The starting design is an antibody Fv modelled against the protein with UniProt accession Q2FT37. Every structure and outcome here is computed, so treat each effect on binding as a plausible estimate that has not been measured.

Target sequence: MGHHLKRVVSPKSWGIPRKTDKFVTKTSPGPHNKNALPIVVWARDQMGIVRNMKEAKHVLREREIIVNGRPVRHPDMGIGIFDIVSIPKSGKHYRILRDKKGRHVTIPIDEDAASSRLVKITNKTIVKGGRIQLNLRDGSNVLTDKQYKSGDSIVLSLKEGQKNEIIDHFPFQPGNMAMIIGGKHSGVVGRIIEHIPVPGSLPNRVILKDESSGESFETIDEYVVMVGRESPAIDRWGIEE

Starting design: VH: QVQLVQSGAEVKKPGASVKVSCKASGYTFTSYYMHWVRQAPGQGLEWVGWINPKSGGLWYAQKFQGRVTMTRDTSISTAYMELSRLRSDDTAVYYCAREYDIWRGYMDYWGRGTLVTVSS VL: QAVLTQPPSVSGAPGQRVTISCTGSSSNIGADADVHWYQQLPGTAPKLLIYGNSNRPSGVPDRFSGSKSGTSASLAITGLQAEDEADYYCQSWDRSLSGYVFGGGTQLTVL

Here is the predicted structure of the unmutated complex.
Amino acid sequence: MGHHLKRVVSPKSWGIPRKTDKFVTKTSPGPHNKNALPIVVWARDQMGIVRNMKEAKHVLREREIIVNGRPVRHPDMGIGIFDIVSIPKSGKHYRILRDKKGRHVTIPIDEDAASSRLVKITNKTIVKGGRIQLNLRDGSNVLTDKQYKSGDSIVLSLKEGQKNEIIDHFPFQPGNMAMIIGGKHSGVVGRIIEHIPVPGSLPNRVILKDESSGESFETIDEYVVMVGRESPAIDRWGIEE
Amino acid sequence: QVQLVQSGAEVKKPGASVKVSCKASGYTFTSYYMHWVRQAPGQGLEWVGWINPKSGGLWYAQKFQGRVTMTRDTSISTAYMELSRLRSDDTAVYYCAREYDIWRGYMDYWGRGTLVTVSS
Amino acid sequence: QAVLTQPPSVSGAPGQRVTISCTGSSSNIGADADVHWYQQLPGTAPKLLIYGNSNRPSGVPDRFSGSKSGTSASLAITGLQAEDEADYYCQSWDRSLSGYVFGGGTQLTVL
Repeated sequence: MGHHLKRVVSPKSWGIPRKTDKFVTKTSPGPHNKNALPIVVWARDQMGIVRNMKEAKHVLREREIIVNGRPVRHPDMGIGIFDIVSIPKSGKHYRILRDKKGRHVTIPIDEDAASSRLVKITNKTIVKGGRIQLNLRDGSNVLTDKQYKSGDSIVLSLKEGQKNEIIDHFPFQPGNMAMIIGGKHSGVVGRIIEHIPVPGSLPNRVILKDESSGESFETIDEYVVMVGRESPAIDRWGIEE
Repeated sequence: QVQLVQSGAEVKKPGASVKVSCKASGYTFTSYYMHWVRQAPGQGLEWVGWINPKSGGLWYAQKFQGRVTMTRDTSISTAYMELSRLRSDDTAVYYCAREYDIWRGYMDYWGRGTLVTVSS
Repeated sequence: QAVLTQPPSVSGAPGQRVTISCTGSSSNIGADADVHWYQQLPGTAPKLLIYGNSNRPSGVPDRFSGSKSGTSASLAITGLQAEDEADYYCQSWDRSLSGYVFGGGTQLTVL
């Protein structure tokens, strides 16, 4: 029933032709926001590795696709930027990124890169027992005893026995490397120069330097995802198109 | 019936480049990964890399990183492998091979191979 | 580099059983990677013989069988025939090399 939406209203980030079919798979509730890409759209339309919904359901029933360390069971499950998609029996691994037009792109990666995922902390909540819940950009959460700030990125392990352990931390601060995930500068990797708090309900501003061009630019803090300290741990560039 | 038709044998000097083609027919070219595998005379099989013809995503064996370029032209169902800065130990038969089942990673149909000879 | 190790040669008389081993490591077969087998007749391209450890494609006689245990795999050929004289390769993927790997090959001689 709720597995479809009209294709002409699908998000542009999915990178599918909007006028070629009347309906597409609707993303189910879960990680990521409204820009989440259904796994079946990824497999059929972007990757070409399944031909139709029947084949997609068979592949998912056989637990052949792993997203962020967990088998995907439903074709409408959403994936998004920085997600790790694996086909473990054939040793193929991918990271989801975005291009300059804000569309999802799929980057092949090695096993080491596929053993962890990067995620931005959006806010935090004190939960029962005084523990800290980190609420993450993709809608998931992690409990911790350590102090982290909104705007920081953490790296979560996907290794068996260590799932969701925080194994690295990229503070949101001047001098550290960030990737821009929206707006005019989507896909740029740059160094934080300054964070400019803005009173009231307006977005805070962030000034970065694109080290490839030498140009400084401004964006809003919502579009900034920390990807490293002195150098990026994740590089946007991996497909020559 | 699946067919993979490769370009003819080539003789090259050290330092040159070679580009081998593999034309697919009898199936939907963009629905299957394509591999390149080589075999030096009297030696075993050596994997070079794979390409997804639909997305253009690819992966090279570490040994060939920086010297190999794999491309494709979906309008003519053809995959290409180019190897640069050739050395005499690059002399081999180069096979294209279709990966039928991406979920398990095996190659169900192979081209007949292209002999590349590198000699001064 | 020891990735997938096969005996260089095996032999058997017609009608007999031979086995060909494929020894890997924790970075490939031991990491639950599937093992596939290819037959290469002299002067020809390899041909898929066994996939997914033990499955035969259509047209491959049931006297060919595969198995996997631990970090190793085995190809068994029963009722050996003269036409089985060929080179045999195992294939898997390797996590350390981030890529696909073939065994060194086994030359089967039918006596």

Binder residues carry H: or L: for the heavy or light chain, and target residues have no prefix. Numbering runs sequentially along each chain.

The Fv gathers around target K92, which lies against H:Y33 and H:W50, forms a salt bridge with H:E99 and hydrogen-bonds to L:Y100. In CDR-H3, H:I102 and H:W103 cover a hydrophobic patch that includes I49 and I87. CDR-H2 reaches M47 and the P108–D110 stretch, while CDR-L3 meets P88–G91 and E111. Each round is compared with the parent, the best design up to that point.

Q: H:W50 rests against K92, Y94 and P108. Is H:W50→Q a predicted upgrade for binding?

A: No, it is a large predicted downgrade, and the parent stays. The variant has no reliable pose, so its contacts are unknown. This parent may depend on the broad indole ring for packing that glutamine cannot supply.

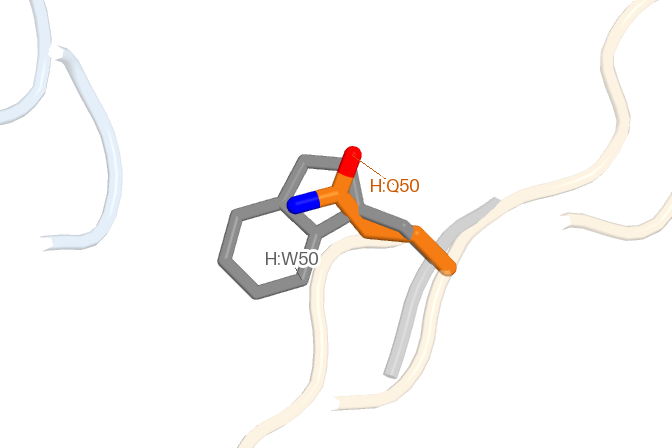
H:W50→Q with the old binder laid onto the new pose, old side chain gray and new orange; target residues, blue in close-ups, are too distant to draw. Dashes in these pictures mark polar contacts in a single prediction; the text goes by what most predictions agree on, which may be fewer bonds.

Q: H:S31, in CDR-H1, only grazes G48 and R51. Does H:S31→G gain or lose predicted affinity?

A: It gains predicted affinity and becomes the parent. Glycine brushes the same residues, so the contacts do not explain the gain. Its backbone freedom may help the loop settle.

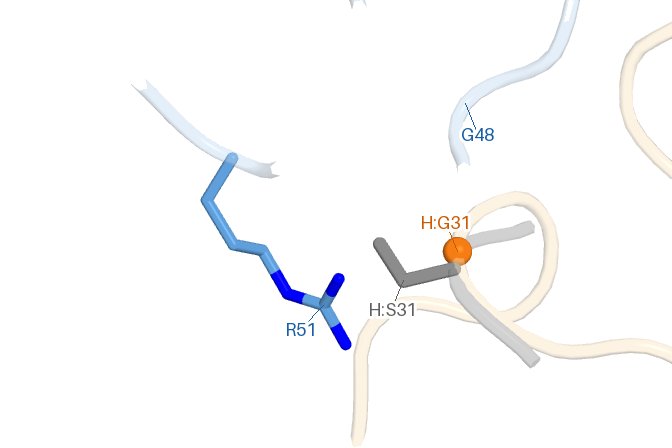
H:S31→G beside target G48 and R51.

Q: H:W59 lies along P108, I109 and D110, while H:W103 covers I49, V50, V59, E64, I65 and I87. Which is expected to bind more strongly, H:W59→R/H:W103→Y or the parent?

A: The parent is predicted to be far stronger and is kept. Arginine still meets P108 and D110 and hydrogen-bonds to the I109 backbone. Tyrosine bonds to the I49 backbone but no longer reaches I65. Elsewhere, the heavy chain's N-terminus picks up V9 and P11, while the H:Y32 bond to R51, the H:K54 contact with M47 and the L:D32 salt bridge to K89 disappear. The binder seems to shift, and neither substitution can be blamed alone.

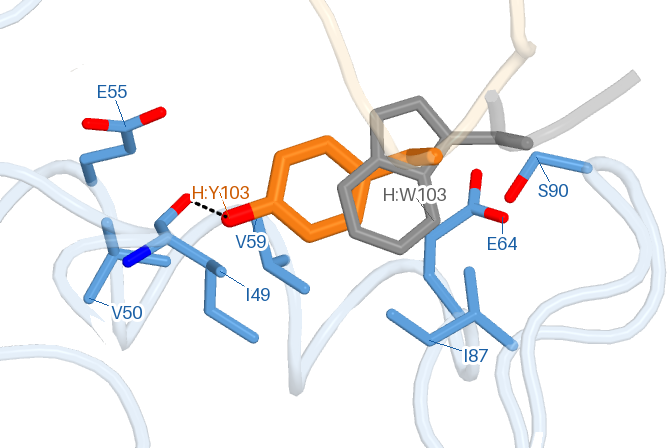
H:W103→Y among target I49, V50, E55, V59, E64, I87 and S90.

Q: In the current parent, H:W50 contacts K92 and P108. Is H:W50→M an upgrade in modelled binding?

A: No, it is a severe modelled downgrade and is dropped. No dependable placement emerges. Methionine is hydrophobic but slim and flexible, which suggests that hydrophobicity alone cannot replace the ring in this setting.

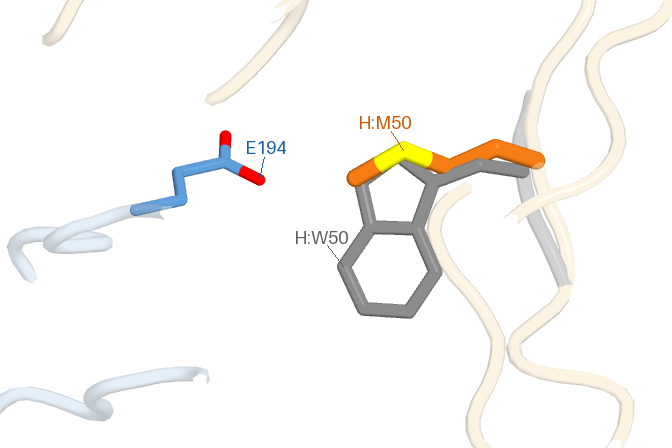
H:W50→M near target E194, with the old binder laid onto the new pose.

Q: H:G31 skims G48 and R51, and L:D32 in CDR-L1 forms a salt bridge with K89. Does H:G31→L/L:D32→Q gain or lose computed affinity?

A: It loses a little computed affinity, so the parent stands. Leucine packs against G48 and R51, but glutamine finds no lasting partner. H:Y32 loses its bond to R51, and H:R104 comes close to the similarly positive K89. Poorer charge pairing may outweigh the added packing, although the substitutions are not tested separately.

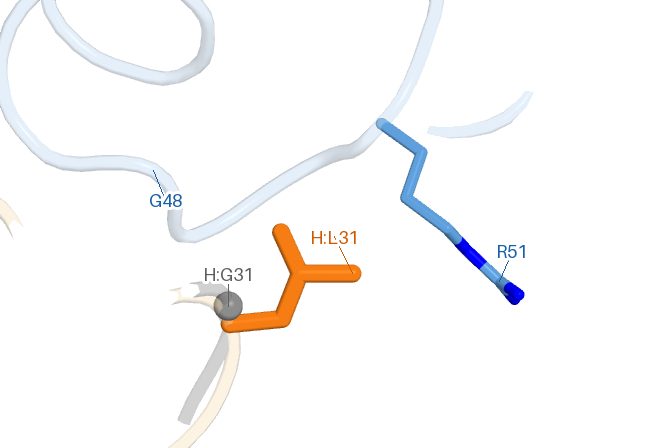
H:G31→L beside target G48 and R51.

Q: H:N52 hydrogen-bonds to the M47 backbone, and H:W59 covers P108–D110. How does H:N52→D/H:W59→Y rank against the parent?

A: The parent is expected to bind much more strongly and remains. The variant cannot be placed with confidence. Aspartate adds a charge and lacks asparagine's side-chain hydrogen-bond donor, which could spoil the M47 bond, but the tyrosine may also contribute.

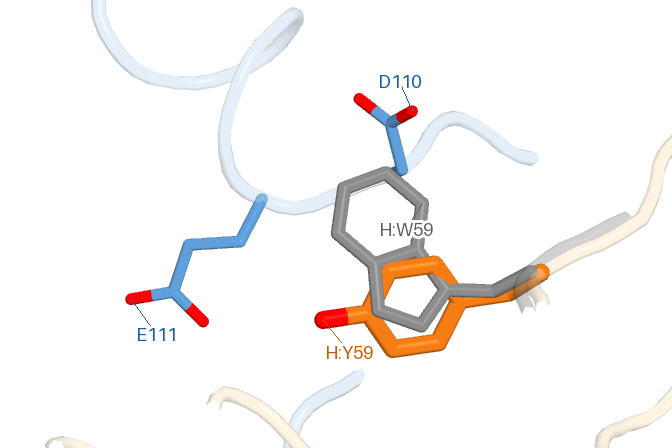
H:W59→Y near target D110 and E111, with the old binder laid onto the new pose.

Q: H:L58 makes only glancing contact with P108, next to H:W59 on P108–D110. Is H:L58→T/H:W59→F a predicted upgrade?

A: Yes, it is an upgrade in predicted binding, and both substitutions carry forward. Threonine stays at the fringe, and phenylalanine keeps tryptophan's partners. H:W50 regains Y94, and L:S98 gains a hydrogen bond to the E111 backbone. Smaller side chains may let the loops sit more snugly, though the credit belongs to the pair.

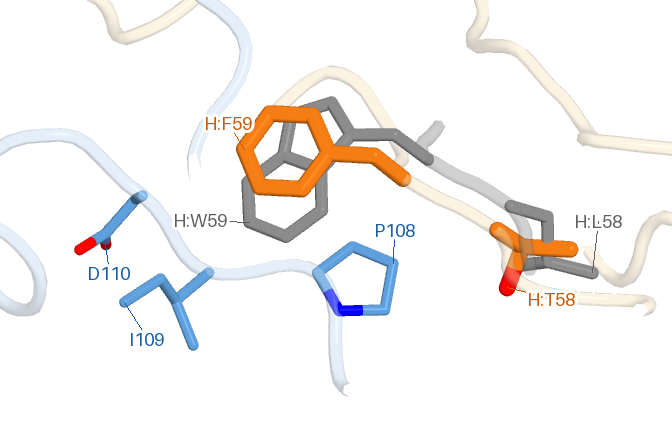
H:L58→T/H:W59→F beside target P108, I109 and D110.

Q: H:Y33 leans on K92 and hydrogen-bonds to Y94, while L:S98 touches D110 and bonds to the E111 backbone. Does H:Y33→Q/L:S98→W gain or lose modelled affinity?

A: It loses modelled affinity and is set aside. Glutamine hardly reaches K92 or Y94, and tryptophan lies against D110 and D112 without the E111 bond. H:F59 also loses P108, L:R95 loses E111, and a salt bridge from H:R104 to E64 breaks. The added bulk probably fails to repay these losses, with each substitution's share unknown.

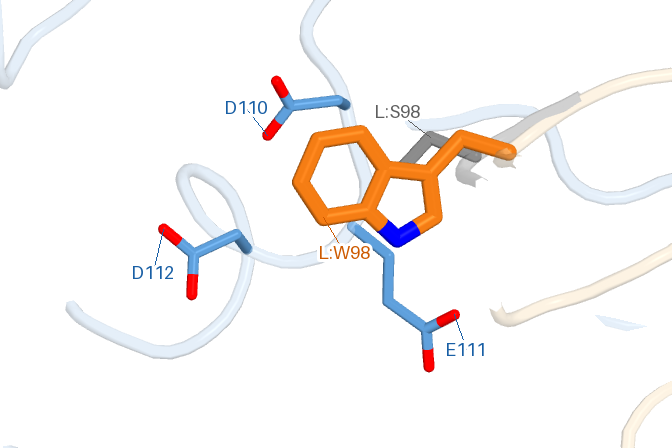
L:S98→W beside target D110, E111 and D112.

Q: H:I102 sits against I49, I87 and K92, with its backbone bonded to S90. L:A33 has no stable contact, and L:W93 covers K89–G91 and bonds to the K89 backbone. Which is predicted to bind more strongly, H:I102→F/L:A33→Y/L:W93→Y or the parent?

A: The variant appears slightly stronger in prediction and becomes the parent. H:F102 keeps the old contacts, reaches Y94 and adds a backbone hydrogen bond to K92. L:Y93 packs against and hydrogen-bonds to both E111 and the G91 backbone, while L:Y33 just brushes P88, K89 and E111. Fuller hydrophobic coverage or the new polar contacts could account for the small gain.

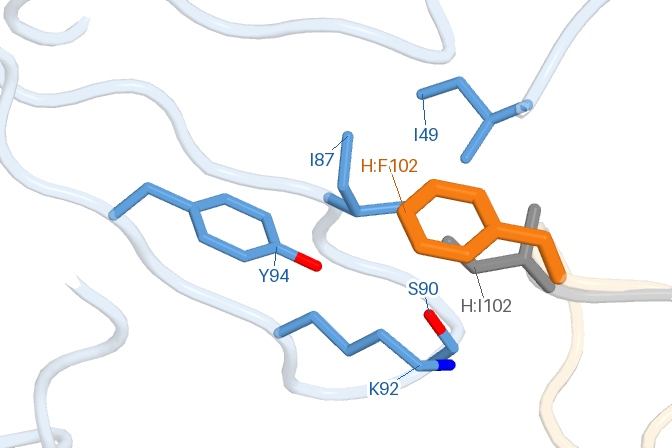
H:I102→F among target I49, I87, S90, K92 and Y94.

Q: H:E99, in CDR-H3, forms a salt bridge with K92. Is H:E99→D an upgrade for computed binding?

A: No, it is a steep computed downgrade, and glutamate stays. The variant yields no trustworthy pose. Aspartate keeps the charge but is one methylene shorter, so the likely problem is reaching K92.

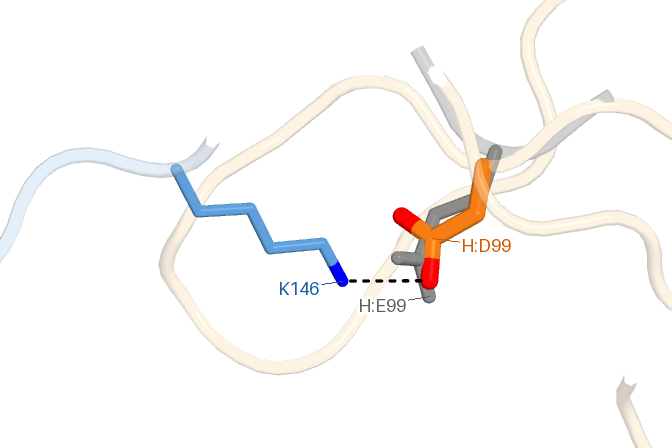
H:E99→D near target K146, with the old binder laid onto the new pose.

Q: H:G31 grazes G48, H:W50 contacts K92, Y94 and P108, and H:F59 covers P108–D110. Does H:G31→Q/H:W50→Q/H:F59→M gain or lose predicted affinity?

A: Neither; predicted affinity is about unchanged, and the parent is kept. H:Q31 lightly touches G48 and R51, H:Q50 only skims K92, and H:M59 holds P108 and I109. H:F102 loses Y94. Recall that H:W50→Q alone is very costly in the starting design. The substitutions adopted since, or those accompanying it here, may make the ring dispensable.

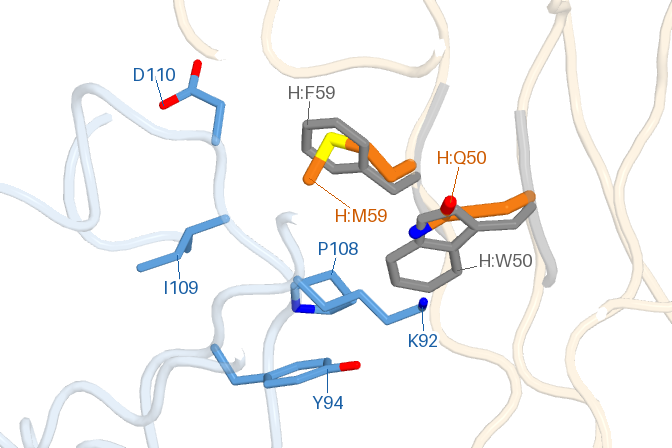
H:W50→Q/H:F59→M with target K92, Y94, P108, I109 and D110.

Q: L:Y93 engages G91 and E111 through packing and hydrogen bonds. How does L:Y93→K rank against the parent?

A: The parent is modelled as far stronger and stays. Lysine might seem a natural partner for E111, yet no convincing pose results. Since both tryptophan and tyrosine fit here, an aromatic ring probably matters more than a complementary charge.

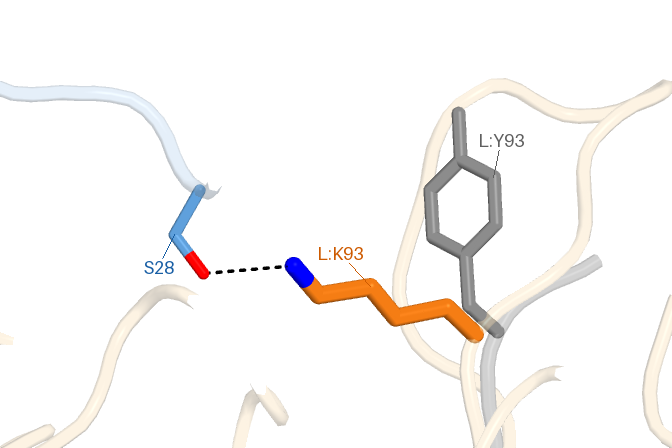
L:Y93→K near target S28, with the old binder laid onto the new pose.

Q: H:K54, in CDR-H2, rests on M47. Is H:K54→L an expected upgrade?

A: No, it is a sideways move for expected binding and is not adopted. Leucine also rests on M47, suggesting that a stretch of hydrocarbon is enough. Elsewhere, the light chain gains contacts with K89 and a salt bridge from L:R95 to E111, while H:F102 slips off Y94.

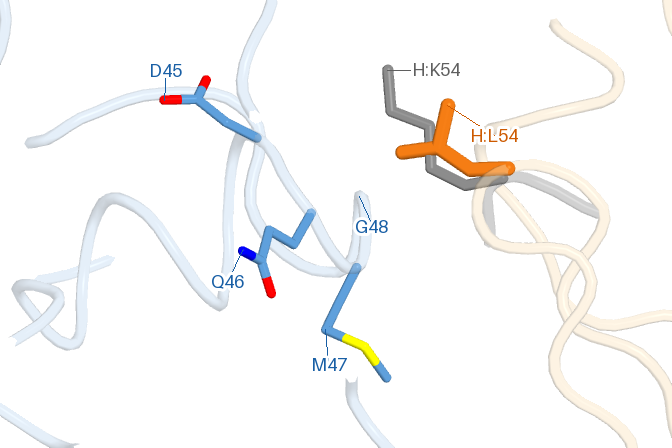
H:K54→L beside target D45, Q46, M47 and G48.

Q: L:Y100, in CDR-L3, hydrogen-bonds to K92 and the S90 backbone. Does L:Y100→N gain or lose computed affinity?

A: Neither; computed affinity is much the same, and the parent remains. Asparagine makes no persistent target contact. The tyrosine's bonds may add little because other binder residues already engage S90 and K92.

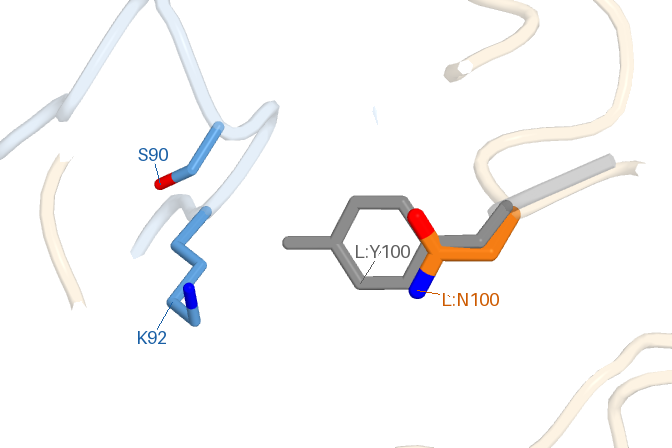
L:Y100→N with target S90 and K92.

The best design overall carries H:S31→G/H:L58→T/H:W59→F/H:I102→F/L:A33→Y/L:W93→Y. It is predicted to bind far better than the start, and its interface is modelled with confidence.

Final design: VH: QVQLVQSGAEVKKPGASVKVSCKASGYTFTGYYMHWVRQAPGQGLEWVGWINPKSGGTFYAQKFQGRVTMTRDTSISTAYMELSRLRSDDTAVYYCAREYDFWRGYMDYWGRGTLVTVSS VL: QAVLTQPPSVSGAPGQRVTISCTGSSSNIGADYDVHWYQQLPGTAPKLLIYGNSNRPSGVPDRFSGSKSGTSASLAITGLQAEDEADYYCQSYDRSLSGYVFGGGTQLTVL

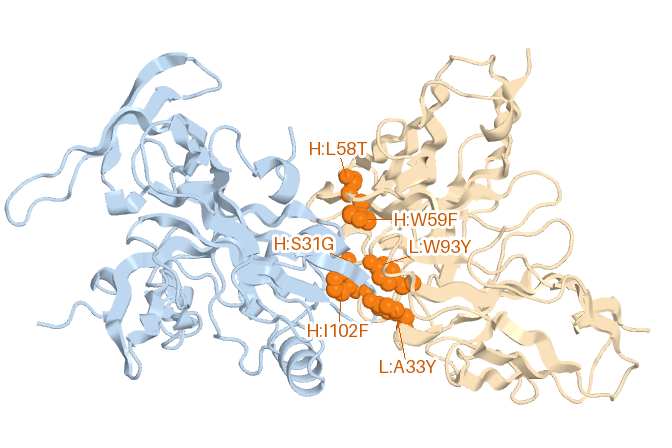
The whole final complex, with the target pale blue, the binder pale orange and side chains that differ from the start as orange spheres.

The predictions favor a binder that surrounds target K92 with aromatic rings and offers it a full-length glutamate at H:99. They favor large hydrophobic rings at H:102 and H:103 over the I49/I87 patch, tyrosine at H:33 and asparagine at H:52, although these preferences come from combined substitutions. An aromatic residue suits L:93 beside G91, phenylalanine at H:59 paired with threonine at H:58 suits P108–D110, and glycine suits H:31. H:54 tolerates leucine, and L:100 tolerates asparagine.

The predictions argue against shortening H:E99, placing lysine at L:93 or, less certainly, trading polar contacts for bulk at the edge of the interface. Tryptophan is the safest choice at H:50, where replacement is tolerated only in a design with several other changes.